Q: The target's very last residue, an alanine at the end of a strand, lies within the binding site. The protein is a DUF1203 domain-containing protein from Pseudomonadota, possibly just one domain of it, and the binder is a nanobody.

Target: MDVINLLPEALRIRLISLRAFDASGEMIDADLAEGEALAPLIERFLANPDVAYLHAHYAKYGCYAARIERA

Starting nanobody, numbered sequentially rather than by an antibody scheme: QVQLVESGGGLVQAGDSLRLSCAASGRTFSIATIAWFRQAPGKEREFVAAISLNRGILYYADSVRGRFTISKDNAKNTVNLRMNSLKSEDTAIYYCAATFSWDVYSILNPDEYNYWGQGTQVTVSS

This is the structural model for those sequences.
């Protein structure tokens, strides 16, 4: 039994769940975004000095896509 | 046109460190993102790390977070990938790629990259 897709493929691929974590690994904040809204959300989370990194997940499988950090 | 040249690959033992460099030349002023991808035998090309040059944001695949560091060397005009605590699973051809896109979806997707280097082999023996 394989993956059941409840949303159009294009929407599922583009929807990103962001979770913001502090240096100890505790989640501080979380939100969803896609398209043009994603970059401002990343920047807003990283503007919080308590945030050390973000995790991004694809909505399609809930798969971990990337860790995001300030340079 | 943009040319990308990778260097720094080689044969190392598990636990070792290695530094890859990506030199970009040509019409580079419009490049928004430079990334590293890798391809192991029999596998699809996978995202490793990326740097958004204008936004100062770093992206890492889960498999390399905490071990690999991507950075820009402004003096040498290179993008470097420092690889620490190497494992046999890191064995692959490593490719540098560049895109004009600033979209996060594009950063993670190899199909969105306009320019690719020829690759540099990294082999990690146990």

How does the pair fit together?

A: Nothing here is measured: all structures and binding effects are a model's predictions. The binder's CDR2 and adjoining framework run along target R67 to A71, making backbone hydrogen bonds. Binder R55 forms a salt bridge with target E43, and CDR3 reaches target L38, Y58 and their surroundings. This design is the first baseline, the running best against which each trial is judged.

Q: What does G56D+Y105A do?

A: Predicted affinity is about the same, so the baseline stays. Binder Y105 packs against target R14, I16 and E34 and hydrogen-bonds to the backbone of R14 and L15, whereas alanine only grazes target L38 and Y64. Binder D56 keeps glycine's backbone bond to target A71 and adds packing there. Either the tyrosine contributes little or the swaps offset each other.

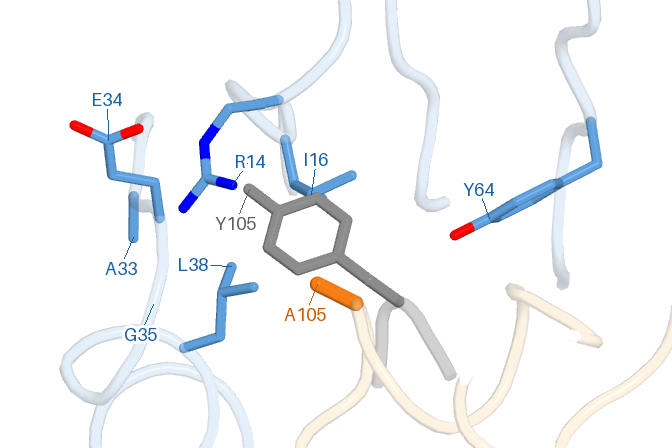
Y105A near target R14, I16 and L38, with the old side chain gray, the new one orange and target residues blue. The close-ups each come from a single predicted structure, whose polar contacts are dashed; the text follows the consensus of the predictions, so the two can differ.

Q: And Y59R+Y105L+L108R?

A: It is far inferior by the score, with no reliable pose. In the baseline, binder Y59 rests on target I68, and binder L108 on target Y58, A65 and A66. Charged arginines plausibly suit these nonpolar surfaces poorly, though no single swap can be blamed.

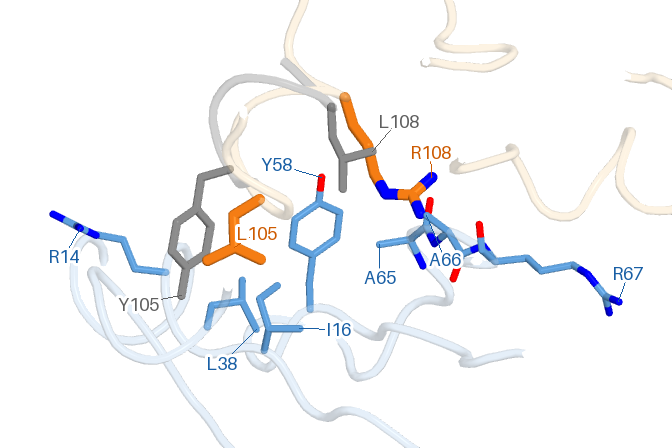
Y105L+L108R overlaid on the baseline pose, near target I16, Y58 and A66.

Q: How does Y105A+N109E fare?

A: Predicted affinity is essentially level. The binder's tyrosine contacts again give way to light touches, while position 109, previously without a steady partner, hydrogen-bonds to target Y58. Binder L108 leaves target A66. Neither swap is kept.

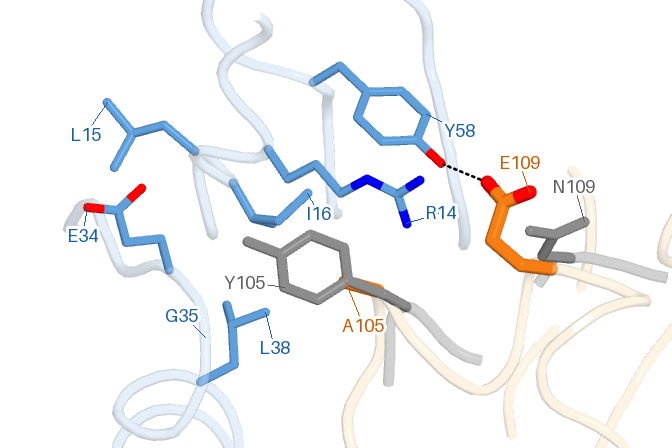
Y105A+N109E beside target R14, I16 and Y58.

Q: What about G56D+L58A?

A: Predicted affinity is higher, and this becomes the baseline. Both binder positions keep their backbone bonds, 56 to target A71 and 58 to target E69, although the alanine no longer reaches target R70. Binder I51 gains packing on target A71, and binder R65 a hydrogen bond to target H55. The strands may settle together slightly differently, but neither swap is isolated.

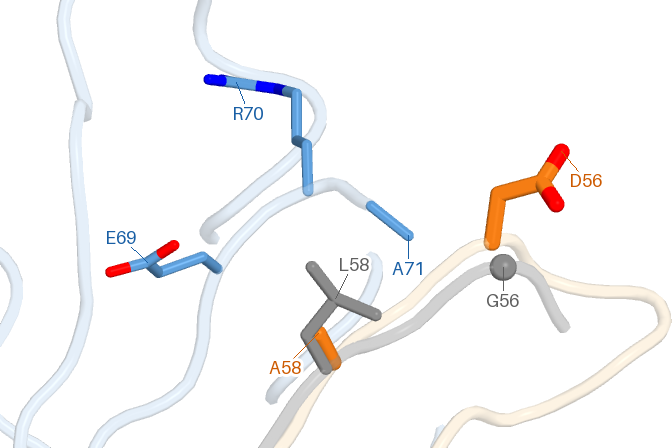
G56D+L58A along target E69, R70 and A71.

Q: What follows from A58L+Y105A+L108F?

A: The variant is inferior by the score. Binder L58 keeps the bond to target E69, but binder I51 loses target A71. Binder Y105, which in this baseline packs on target I13, R14, I16 and Y58, becomes an alanine with just a backbone bond to that Y58. Binder F108 sits on target A66 instead of A65. The cost could lie in any of these changes.

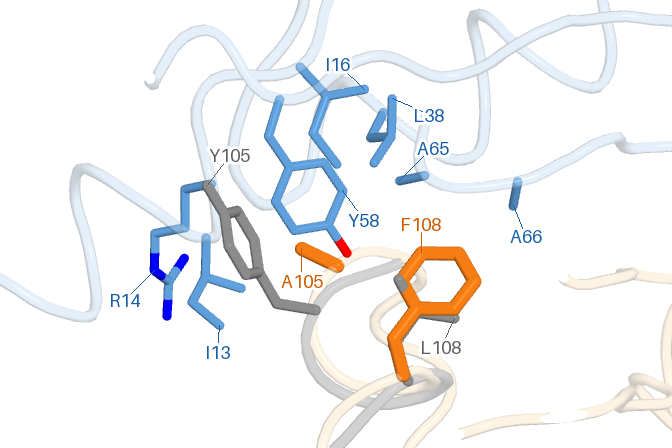
Y105A+L108F among target I16, Y58, A65 and A66.

Q: Suppose the swaps are I51P+I57P?

A: Predicted affinity is much lower, and the binder cannot be placed with confidence. Its I51 ordinarily touches target A71, and its I57 covers target I42 and L46. Proline restricts the backbone and lacks an amide hydrogen, so two of them may distort CDR2 as well as remove nonpolar packing.

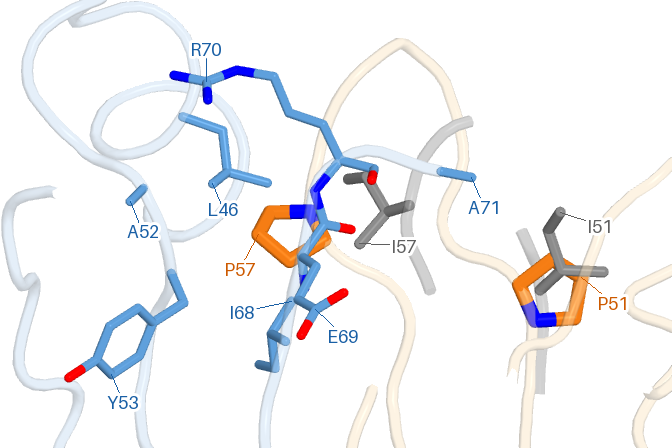
I51P+I57P overlaid on the baseline pose, near target L46, I68 and A71.

Q: What does Y105A+N109E do on the present baseline?

A: By the score it is a tie, and the baseline stands. Binder A105 merely brushes target L38 and Y58, and binder E109 hardly reaches that Y58. With so little gained in exchange, the tyrosine's many contacts seem to be worth less than they look.

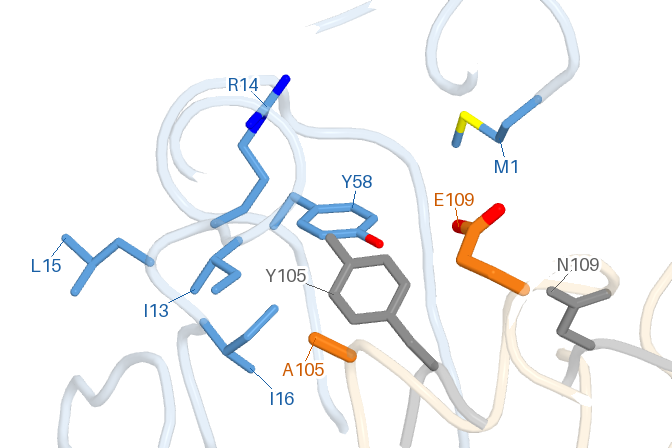
Y105A+N109E near target I13, R14, I16 and Y58.

Q: And D103E+L108G?

A: This gives lower predicted affinity. Binder position 103 has no steady partner with either acid, while glycine at 108 gives up leucine's packing on target A65. New contacts elsewhere, such as binder V104 on target I42, do not make up the difference. Lost packing or a floppier loop could be responsible.

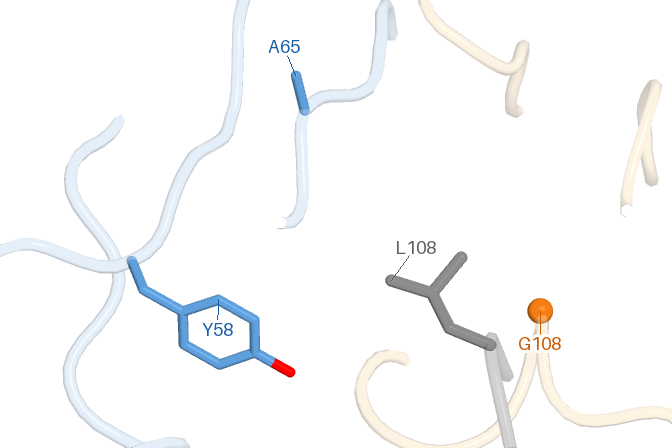
L108G beside target Y58 and A65.

Q: Where does Y59D+Y105V+L108Y land?

A: It is greatly inferior by the score, and no trustworthy pose emerges. Aspartate replaces the binder ring that lies on target I68 with a short, charged group, a likely mismatch. The binder residues facing target I16 and A65 change too, so the cause stays uncertain.

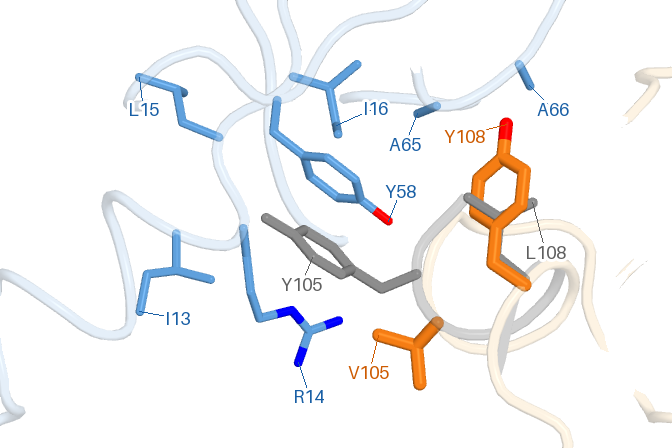
Y105V+L108Y overlaid on the baseline pose, near target I16, Y58 and A65.

Q: What happens with A58P+Y105F?

A: Predicted affinity is far lower, with the binding mode unresolved. Binder A58 pairs its backbone with target E69, and proline, unable to donate a hydrogen bond, probably disrupts that pairing. Phenylalanine also removes the hydroxyl from binder Y105, though even alanine is tolerated there in other trials.

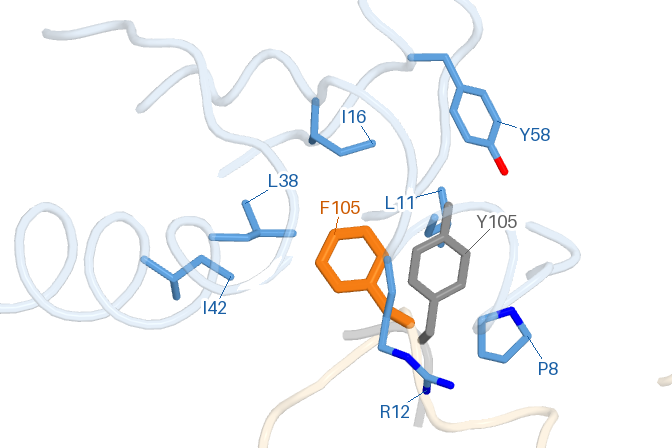
Y105F with target I16, L38, I42 and Y58.

Q: How about R55K+V104P+Y105A?

A: It is superior by the score, and all three swaps enter the baseline. Binder K55 keeps the salt bridge to target E43 and also packs against it. Where valine reached only target L38, binder P104 contacts L38, A39 and I42, and its backbone hydrogen-bonds to target Y58. Binder A105 rests on target G35, and binder Y59 gains target I42. Proline may hold the loop snugly against the helix, but the swaps share the credit.

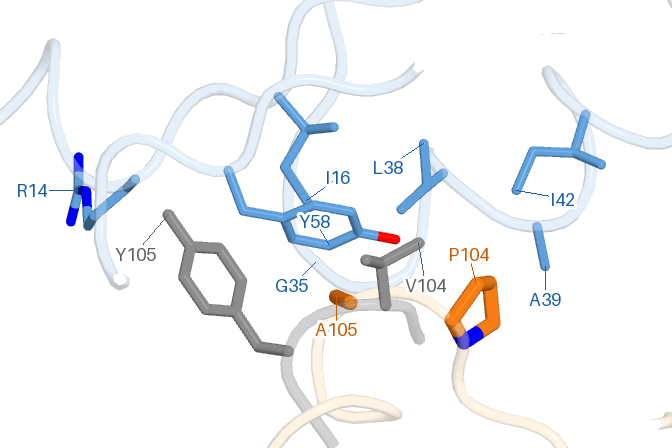
V104P+Y105A by target G35, L38, A39, I42 and Y58.

Q: What is the effect of K55H+I57V?

A: Predicted affinity comes out much lower. Histidine, shorter than lysine and mostly uncharged, loses the salt bridge and scarcely meets target E43. Valine, one carbon smaller than isoleucine, keeps target L46 but loses I42. Both swaps weaken contact with the same helix, which likely explains the drop.

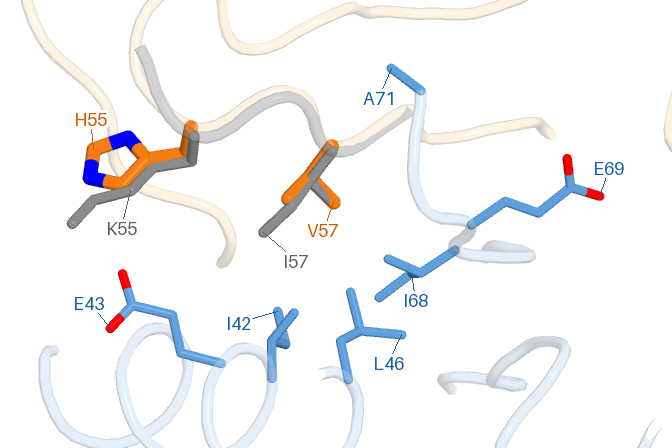
K55H+I57V facing target I42, E43 and L46.

Q: And A32S+A58L+I107L?

A: The score rates it inferior. Binder position 32 has no steady contact either way, and 107 trades a faint touch on target Y58 for one on A66. Binder L58 adds packing on target R70, while binder I51 loses target A71 and binder Y59 loses target I42. Those losses may matter, but the contacts offer no clear explanation.

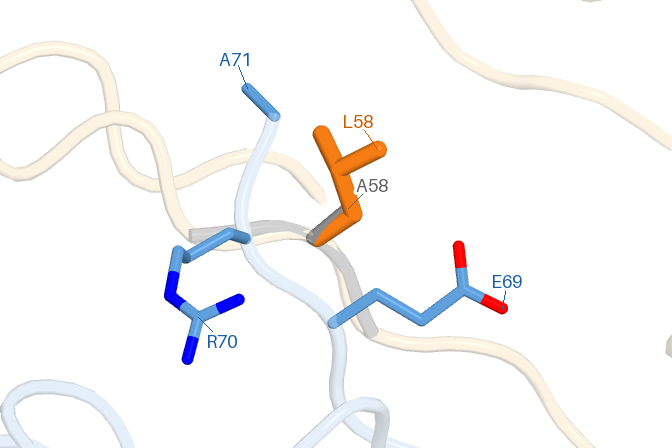
A58L alongside target E69, R70 and A71.

Q: What comes of I57A+Y59H+L108T?

A: Predicted affinity is far lower, and the model finds no dependable arrangement. In the baseline, binder I57 covers target I42 and L46, binder Y59 covers target I42 and I68, and binder L108 lies on target Y58, Y61 and Y64. Each replacement is smaller or more polar, so hydrophobic packing probably suffers in several places at once.

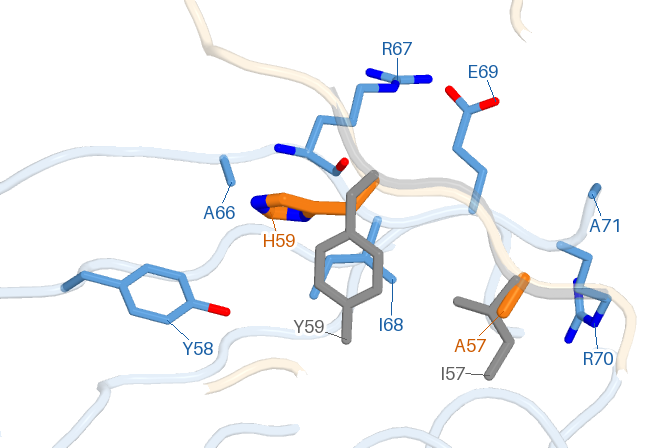
I57A+Y59H overlaid on the baseline pose, near target R67, I68 and E69.

Q: How does A58L+F100D+N109E compare?

A: Predicted affinity is higher, making this the baseline. Binder N109 only packed on target Y61, whereas glutamate also hydrogen-bonds to it and forms a salt bridge with target K60. Binder position 100 has no steady contact before or after, and binder L58 keeps the backbone bond to target E69. The charge pair is a plausible source of the gain, though it is not isolated. N109E reaches no such partner in the earlier trials, so its value may depend on the surrounding loop.

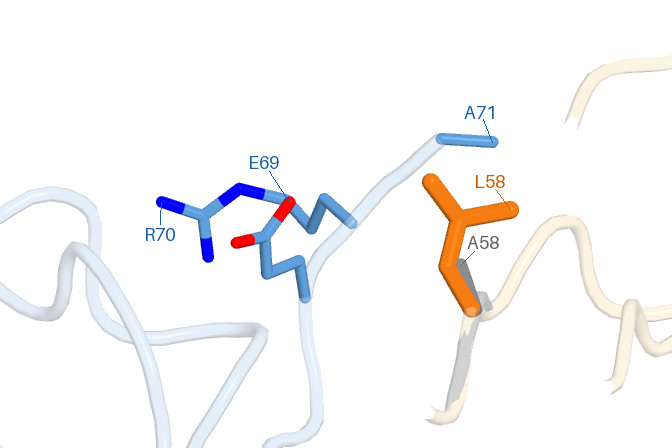
A58L next to target E69, R70 and A71.

Q: What about Y59R+I107M+L108S?

A: By the score it is far inferior, without a credible pose. Binder I107 only skims target Y58, but the other swaps put a charge where the binder meets target I42 and I68, and a small polar group where it meets target Y58, Y61 and Y64. Every variant replacing binder Y59 fares this way, though each also changes L108.

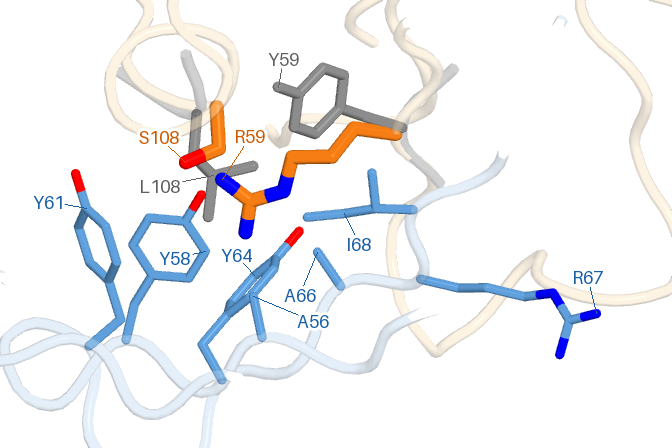
Y59R+L108S overlaid on the baseline pose, near target Y58, Y61, Y64 and I68.

Q: And W102H+P104L+I107F?

A: Predicted affinity is lower, so the baseline holds. Binder W102 packs on target A39 and E43, and binder P104 on target L38, A39 and I42, but neither replacement keeps a steady contact. Binder F107 gains target L38, A66 and I68, apparently too little to repay the lost hold on the helix.

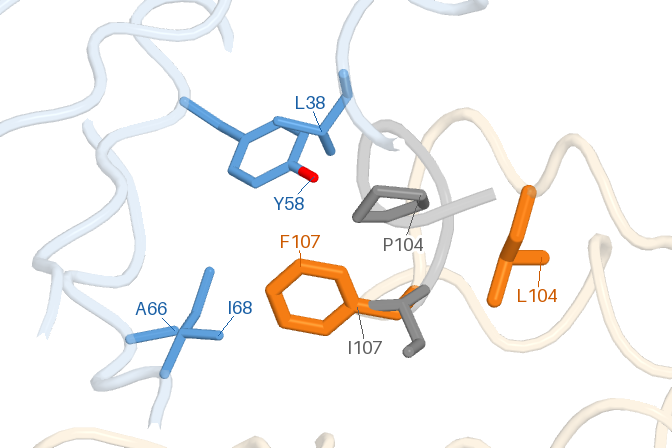
P104L+I107F with the old binder overlaid on the new pose, near target L38, Y58, A66 and I68.

Q: Which design is best overall?

A: The one from the A58L+F100D+N109E trial, with a confidently modelled interface and far higher predicted affinity than the start. Position 58 is back to leucine, so its net swaps are R55K+G56D+F100D+V104P+Y105A+N109E.

Its sequence: QVQLVESGGGLVQAGDSLRLSCAASGRTFSIATIAWFRQAPGKEREFVAAISLNKDILYYADSVRGRFTISKDNAKNTVNLRMNSLKSEDTAIYYCAATDSWDPASILEPDEYNYWGQGTQVTVSS

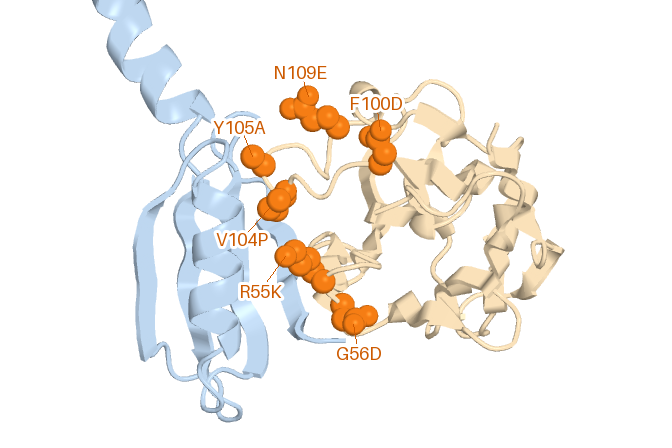
The final complex, target pale blue and binder pale orange, with side chains that differ from the start as orange spheres.

Q: What does this target want from a binder?

A: The predictions favor an unbroken backbone pairing, with binder 56, 58, 60 and 62 bonded to target A71, E69, R67 and A65. Binder 58 can be alanine or leucine. They also favor hydrophobic cover: binder I57 and Y59 over target L46, I42 and I68, binder W102 and P104 against the helix around target A39, and binder L108 among target Y58, Y61 and Y64. Complementary charges flank this packing, with lysine or arginine at binder 55 for target E43 and glutamate at binder 109 for target K60. Alanine suffices at binder 105.

Most of this rests on combined swaps. With that caution, the predictions argue against proline in CDR2, histidine at binder 55, smaller side chains at 57, and charged or small polar replacements at 59 and 108.